Mutating a nanobody against the RNA-binding protein KhpA

The target is the RNA-binding protein KhpA from Acidobacteriota, or possibly one domain of it: MKEAVELILKKLVREADAVDVREIERDRSTTVIEVRVAQTDVGKVIGRQGRTVKALRSLLHAAGQKHNRRYVLDIVEE

The starting nanobody, numbered sequentially along its chain like the target, is: EVQVVESGGGLVQPGGSLRLSCAASGFTSSSIIIGIAWYRQAPGNQHERVAIIWSDGYTLYRDSVKGRFTISRDNAKNTGYLQMNSLKSEDTAVYYCATLLEDRGDPGYVSKYWGQGTQVTVSS

In silico complex, binder last:
């Protein structure tokens, strides 16, 4: 999942080289997708009225159904 | 200019409850609050994120507070809240609110504004 999220984010943001996506297995059923982007891009990841981040969470939910996992998106703001 | 003010801290016995408030003001009409986060710092420790609520309503919690703390926001008042139940001695810290603002004049750029902190002490 991290590679797909990273690709999407690199297309959305201005500073693609600052995109850092990590997969952290919290337990056998839950994976945290940690996202770091440049401060200039945090608003782009959220999107107007949260529409962009909501779409990304929906994609992760669909992938989780296929993989029998719960994906949790954590946008890590510094 | 932009001000963030925390309130609601205090001294409470283990098992008790407190409700923290975070009021933001002084930002322009072109700014929106895209996130509200609560952090805490005990003496000698680094600060740590306790909870965050994003503009789409999504919330995340530190594992150690999950099920005991609830973050919420009142958009009409530009105010965030942290309801803290079943408090433990390890919850003792200064609690800081961070308000994440995006100005339409610089789309994508998010500024973080901190309050001065409110002390929470859990002591038997």
């Amino acid at each position: 999942m991290k590679e797909a999220v990273e690709l999407i984010l690199k297309k959305l943001v201005r500073e693609a080289d600052a995109v850092d996506v990590r997969e952290i297995e919290r337990d056998r059923s839950t994976t945290v997708i940690e996202v770091r982007v440049a401060q200039t891009d945090v608003g782009k990841v959220i999107g107007r009225q949260g529409r962009t981040v909501k779409a990304l969470r929906s994609l992760l939910h669909a992938a989780g159904q296929k993989h029998n996992r719960r994906y949790v998106l954590d946008i890590v703001e510094e | 200019e932009v001000q963030v003010v925390e309130s609601g801290g205090g001294l409470v016995q283990p098992g008790g409850s407190l409700r923290l408030s975070c009021a933001a003001s002084g930002f322009t009409s072109s700014s929106i609050i895209i996130g509200i986060a609560w952090y805490r710092q005990a003496p000698g420790n680094q600060h740590e994120r306790v909870a965050i609520i994003w503009s789409d309503g999504y919330t995340l919690y530190r594992d150690s507070v999950k099920g005991r703390f609830t973050i919420s926001r009142d958009n009409a008042k530009n105010t965030g809240y942290l309801q803290m139940n079943s408090l433990k001695s390890e919850d003792t810290a200064v609690y800081y609110c961070a308000t994440l603002l995006e100005d339409r004049g610089d789309p994508g750029y998010v500024s973080k504004y901190w309050g001065q902190g409110t002390q929470v002490t859990v002591s038997s």

Every structure and binding outcome here comes from a model, and none has been measured.

Round 1 makes G108D in the binder's CDR3 loop, and the predicted interaction with the target benefits. The glycine forms backbone hydrogen bonds with the target's Val42 and Gly43. Aspartate trades these for a salt bridge to the target's Lys44, a plausible source of the gain, although neighboring contacts also rearrange. This variant becomes the current lead.

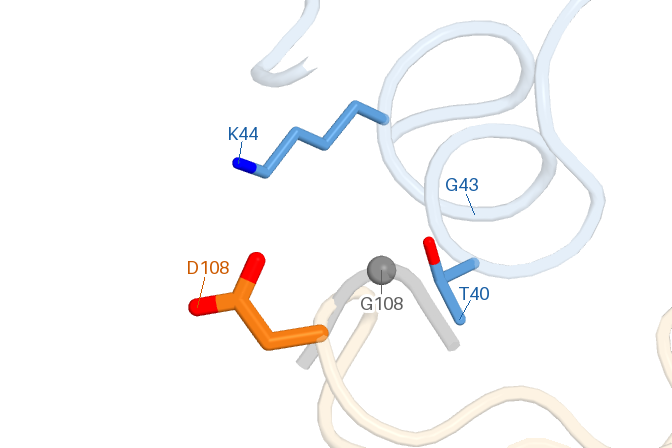
G108D beside the target's Thr40, Gly43 and Lys44, with the old side chain gray, the new one orange and target residues blue. Throughout, dashed lines are the polar contacts of just the one model drawn; the text counts only contacts that most of the models share.

Round 2 tries L60I in CDR2, and the computed outcome is flat for binding. Leucine rests against the target's Asp74, and isoleucine does the same. The two are equal in size and both hydrophobic, so moving the branch point seems to matter little. The current lead keeps Leu60.

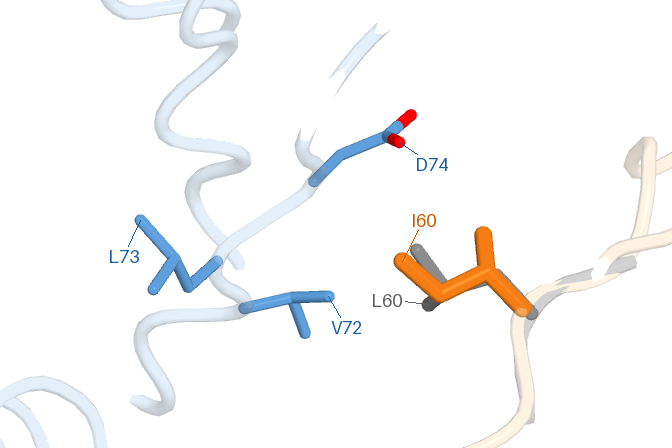
L60I next to the target's Val72, Leu73 and Asp74.

Round 3 brings D56L, also in CDR2, which in this model leaves the binder far worse at binding. The aspartate lies against the target's Lys54 and forms a salt bridge with Arg57 on the same helix. With leucine, the model cannot place the binder reliably, so there are no new contacts to read. A greasy side chain probably suits this positively charged patch poorly.

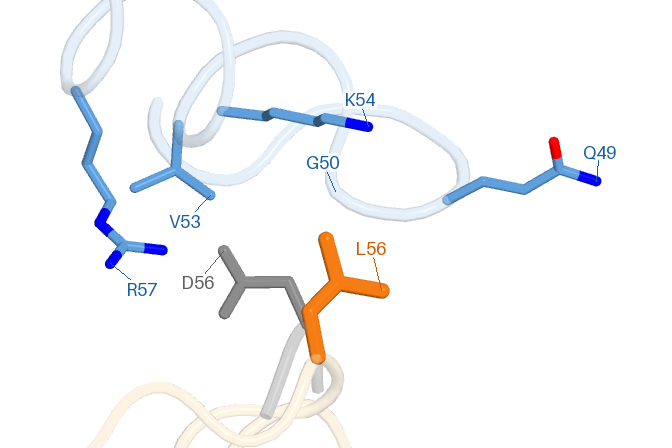
D56L near the target's Val53, Lys54 and Arg57.

Round 4 combines G35Y in CDR1 with W54Y in CDR2, and per the model, binding moves upward. Where glycine made no steady contact, the binder's Tyr35 lies against the target's Glu77 and hydrogen bonds to it. At position 54, tryptophan covered the target's Val42, Ile46 and Ile75, whereas tyrosine only grazes Arg57 and Ile75. The binder shifts, bringing its Ile32 against the target's Gln49 and its Ile34 against Ile46 and Gln49. This round alone cannot divide the credit, and both mutations enter the current lead.

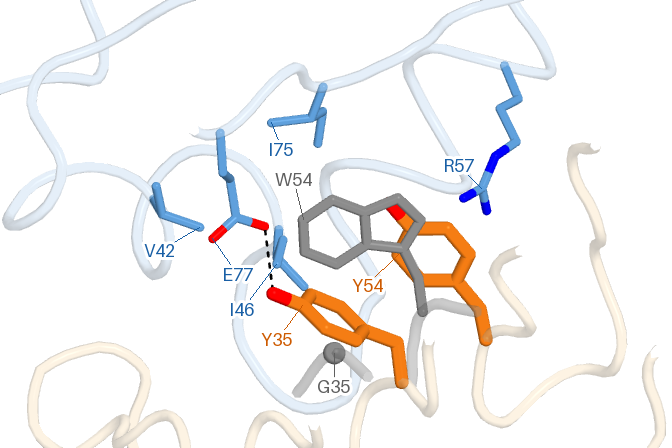
G35Y and W54Y with the target's Val42, Ile46, Arg57, Ile75 and Glu77.

Round 5 makes the reversal Y35G, and the predicted interaction suffers badly. Glycine has neither a ring to lay against the target's Glu77 nor a hydroxyl to bond with it, and the binder's Ile32 and Ile34 also lose contact with the target's Gln49. Since the binder's Tyr54 is still present, this points to Tyr35 as the source of the previous gain.

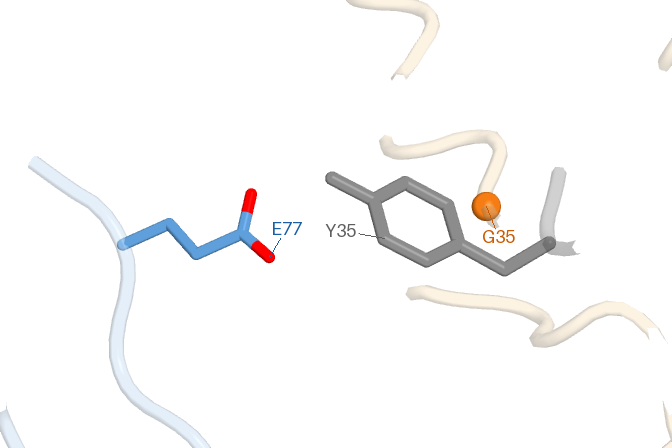
Y35G opposite the target's Glu77.

Round 6 compares Y58E, in CDR2, with the current lead, and the computed outcome is strongly negative for binding. The tyrosine lies against the target's Arg57, a common pairing of an aromatic ring with arginine. Glutamate could in principle form a salt bridge there, but it hardly reaches the arginine. The ring's broad surface seems more useful than an opposite charge.

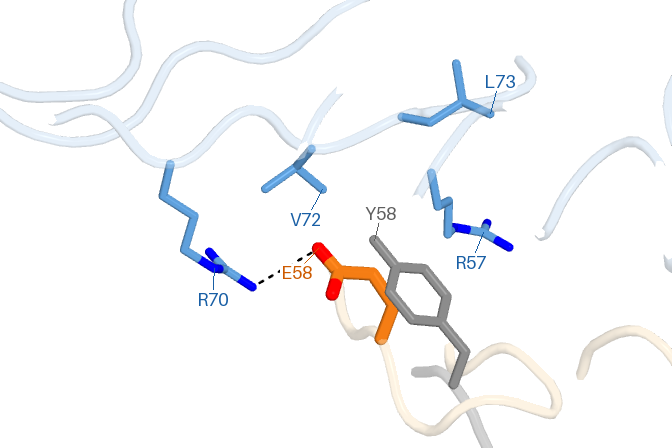
Y58E among the target's Arg57, Arg70, Val72 and Leu73.

Round 7 tests D108G, which in this model appears to leave binding no better or worse. The salt bridge to the target's Lys44 disappears, and glycine only brushes that residue. The mutation that helped in round 1 thus looks dispensable now, perhaps because the binder has since shifted. The current lead retains Asp108.

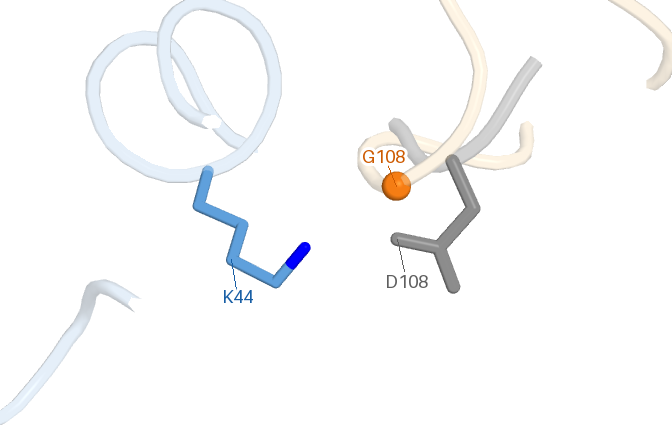
D108G beside the target's Lys44.

Round 8 pairs L60F with E102R in CDR3, and modelled binding moves sharply downward. In the current lead, Leu60 meets the target's Asp74, while Glu102 lies along the target's Arg48 and hydrogen bonds to the backbone of Gln49. The variant has no trustworthy predicted placement. Arginine facing arginine could repel, and phenylalanine could be too bulky, but the two effects cannot be separated.

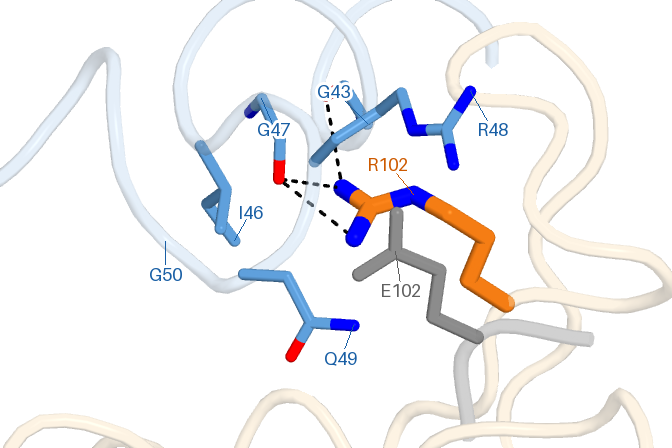
E102R by the target's Gly47, Arg48, Gln49 and Gly50.

Round 9 introduces Y35K, and the predicted interaction suffers greatly. Lysine keeps contact with the target's Glu77 and replaces the tyrosine's hydrogen bond with a salt bridge, which sounds attractive. However, the binder's Ile34 lets go of the target's Gln49, and the binder's Glu102 loses its hold on the target's Arg48 and Gln49. The tyrosine may help seat the binder against that loop in a way a flexible lysine cannot.

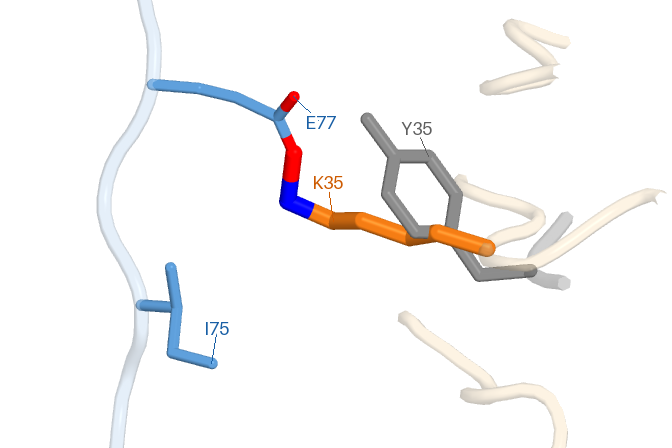
Y35K with the target's Ile75 and Glu77.

Round 10 tries L60V, and computed binding comes out level with the current lead. Like leucine, valine touches the target's Asp74, and it also meets Val72 on that strand. The binder's Tyr58 gains a hydrogen bond to the backbone of the target's Leu73. These additions bring no clear advantage, so the binder keeps Leu60.

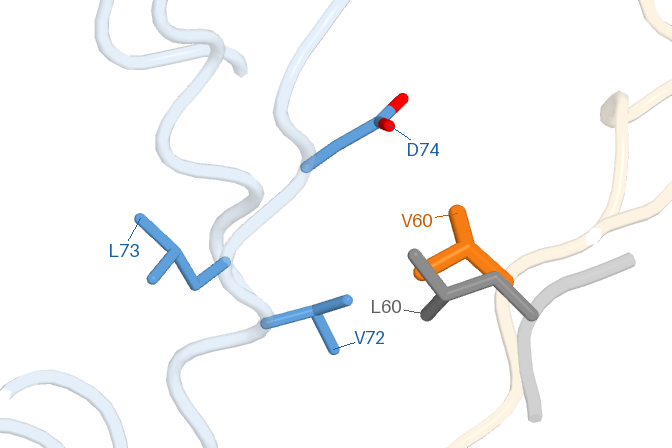
L60V against the target's Val72, Leu73 and Asp74.

Round 11 joins Y35K with D108E, which in this model leaves the binder much worse at binding. Its Lys35 forms a salt bridge with the target's Glu77 and bonds to the backbone of Ile75. Its Glu108 keeps the bridge to the target's Lys44 and adds another to Arg14. Yet packing against the target's Arg48 and Gln49 is lost again. Y35K alone already does similar harm, so the most to be said of D108E is that it does not rescue it.

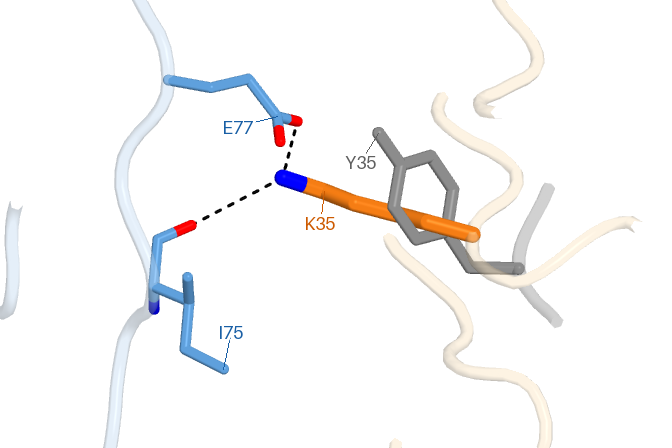
Y35K near the target's Ile75 and Glu77.

Round 12 makes D56I, and per the model, binding moves steeply downward. Isoleucine cannot keep the aspartate's salt bridge to the target's Arg57, and the model finds no dependable arrangement for the complex. Together with round 3, this suggests that hydrophobic side chains fit poorly at this position, however they branch.

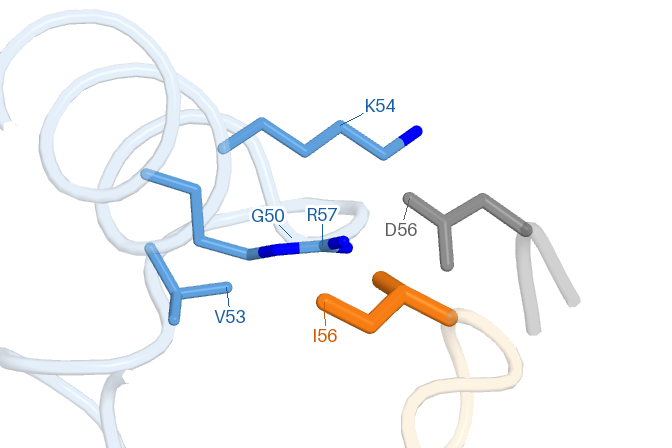
D56I beside the target's Gly50, Val53, Lys54 and Arg57.

Round 13 combines Y35W and D56N, and the predicted interaction suffers heavily. Tryptophan is larger than tyrosine and lacks its hydroxyl for bonding to the target's Glu77. Asparagine keeps the aspartate's shape but loses the charge that pairs with the target's Arg57. The variant cannot be positioned with confidence, and either mutation, or both, could be responsible.

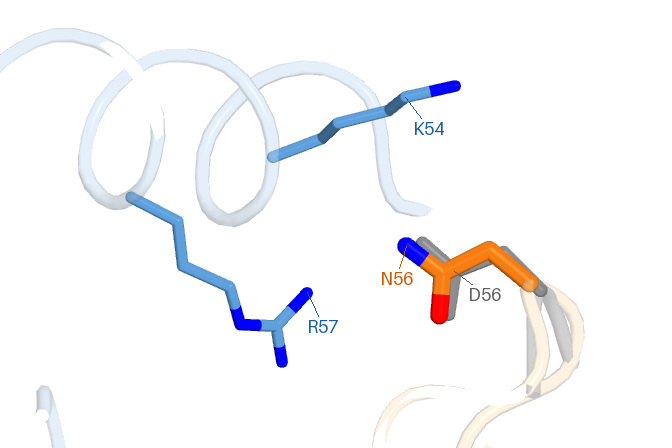
D56N with the target's Lys54 and Arg57, the variant laid onto the earlier design's pose.

Round 14 tests E102W, with a computed outcome that is strongly negative for binding. Tryptophan spreads over the target's Gly43, Gly47 and Arg48, but gives up the glutamate's hydrogen bond to the backbone of Gln49. The binder's Ile32, Ile34 and Pro107 all lose contacts with the same target loop. A smaller, acidic side chain probably fits better beside the arginine and leaves room for its neighbors.

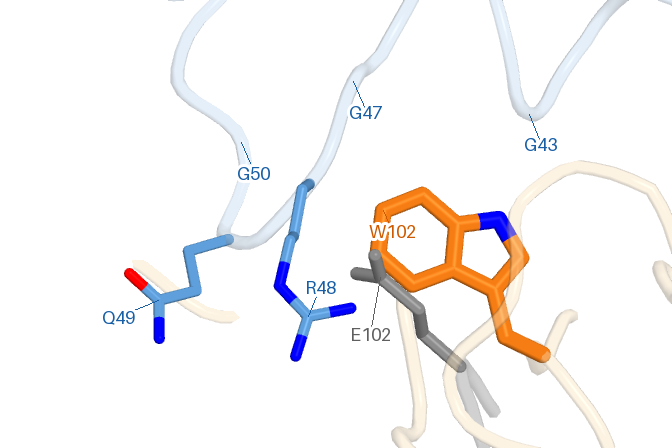
E102W with the target's Gly43, Gly47, Arg48 and Gln49.

Round 15 brings I34V in CDR1, which in this model appears to leave the binder better at binding. Isoleucine touches the target's Ile46 and Gln49, while the shorter valine keeps only Ile46. The binder's Tyr35 now reaches the target's Ile46 too, so the trim may allow a closer hydrophobic fit. The binder's Asp56 loses its salt bridge to the target's Arg57, which suggests that this bridge alone does not explain the earlier sensitivity of position 56. Val34 joins the current lead.

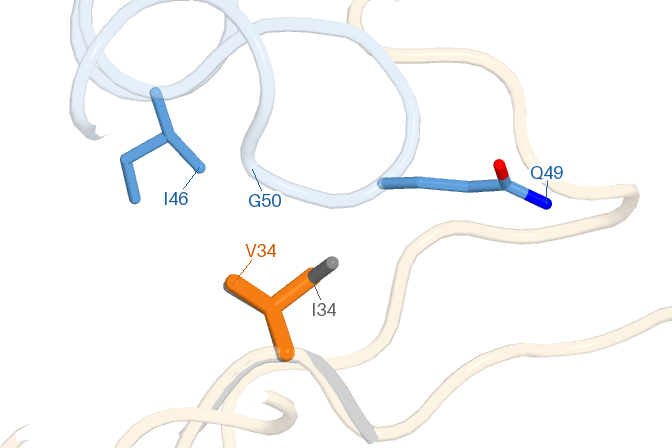
I34V near the target's Ile46, Gln49 and Gly50.

Round 16 makes L60K, and modelled binding falls far below that of the current lead. Leucine sits against the target's Asp74, so lysine might seem a natural partner, but no reliable complex emerges and contacts cannot explain the result. Given that isoleucine and valine are tolerated, the position appears to prefer a compact hydrophobic side chain.

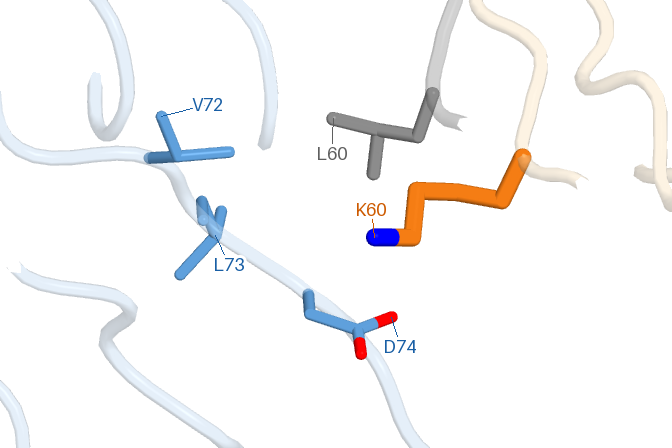
L60K beside the target's Val72, Leu73 and Asp74.

Round 17 tries Y58E again, now with Val34 in the binder, and the predicted interaction suffers severely. This time glutamate keeps the tyrosine's contact with the target's Arg57, touches Val72 and forms a salt bridge with Arg70. Meanwhile, the binder's Tyr35 leaves the target's Ile46. Even with a charged partner, glutamate seems unable to stand in for the ring.

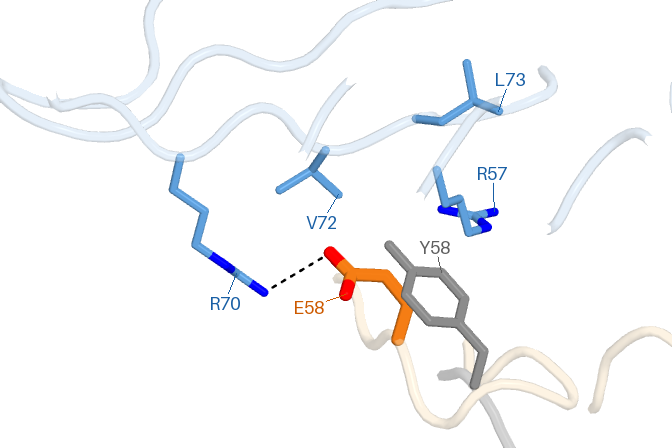
Y58E with the target's Arg57, Arg70, Val72 and Leu73.

Round 18 compares Y58I with the current lead, and the computed outcome is negative for binding. Where tyrosine lay against the target's Arg57, isoleucine only skims Arg57, Arg70 and Val72. The binder's Tyr54 gains hydrogen bonds and its Asp56 regains the salt bridge, but its Tyr35 again loses the target's Ile46. The penalty is smaller than with glutamate, suggesting that hydrophobic character supplies only part of what tyrosine offers.

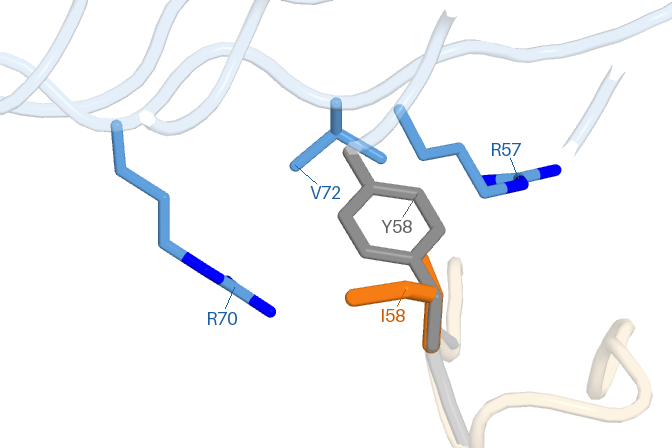
Y58I with the target's Arg57, Arg70 and Val72, the old binder laid onto the new pose.

Round 19 pairs L100Q and D106Q in CDR3, which in this model leaves the binder worse at binding. Neither position makes much contact. Leucine brushes the target's Val42 and Ile46, and its replacement brushes Val42 and Glu77, while position 106 loses a faint contact with the target's Arg48. The cost may be indirect, through the shape of CDR3, since the binder's Gly105, Pro107 and Asp108 respectively lose a hydrogen bond, a packing contact and a salt bridge. Neither mutation can be singled out.

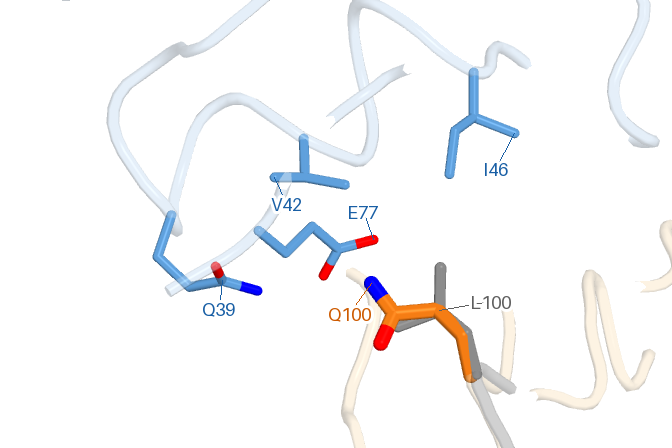
L100Q among the target's Gln39, Val42, Ile46 and Glu77.

The best design is the one from round 15, carrying I34V, G35Y, W54Y and G108D: EVQVVESGGGLVQPGGSLRLSCAASGFTSSSIIVYIAWYRQAPGNQHERVAIIYSDGYTLYRDSVKGRFTISRDNAKNTGYLQMNSLKSEDTAVYYCATLLEDRGDPDYVSKYWGQGTQVTVSS

It is predicted to bind far better than the starting nanobody, and the model is moderately confident in its interface.

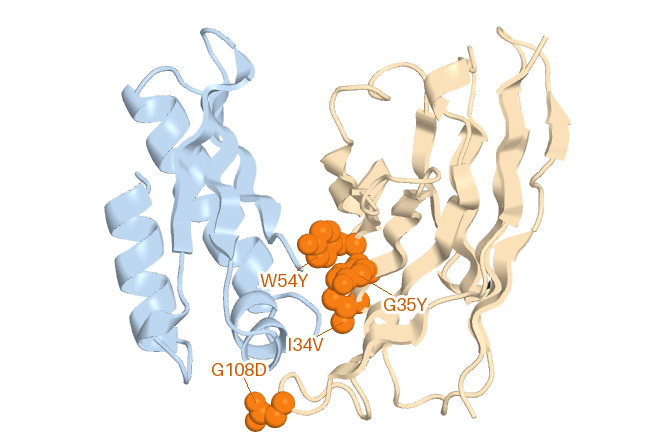
The whole final complex, with the target pale blue, the binder pale orange and the side chains that differ from the start as orange spheres.

For this target, the predictions favor tyrosine at binder position 35, against the target's Ile46 and Glu77, and at position 58, against the target's Arg57. They favor valine over isoleucine at 34, and a compact hydrophobic residue at 60, where leucine, isoleucine and valine fare alike beside the target's Asp74. Glutamate suits position 102, facing the target's Arg48 and Gln49, and aspartate remains the safest choice at 56, even though its salt bridge is absent from the best design. Aspartate at 108 helps early but later looks optional. The binder's Arg49, Asp63 and Lys112 form salt bridges with the target's Asp74, Arg26 and Glu77 respectively, though no mutation tests their importance.

The predictions disfavor hydrophobic residues at binder position 56, tryptophan at 102, and removing the ring at 35 or 58. They also discourage choosing a residue simply because an opposite charge lies nearby: lysine at 35 or 60 and glutamate at 58 all look complementary, and all sharply weaken predicted binding.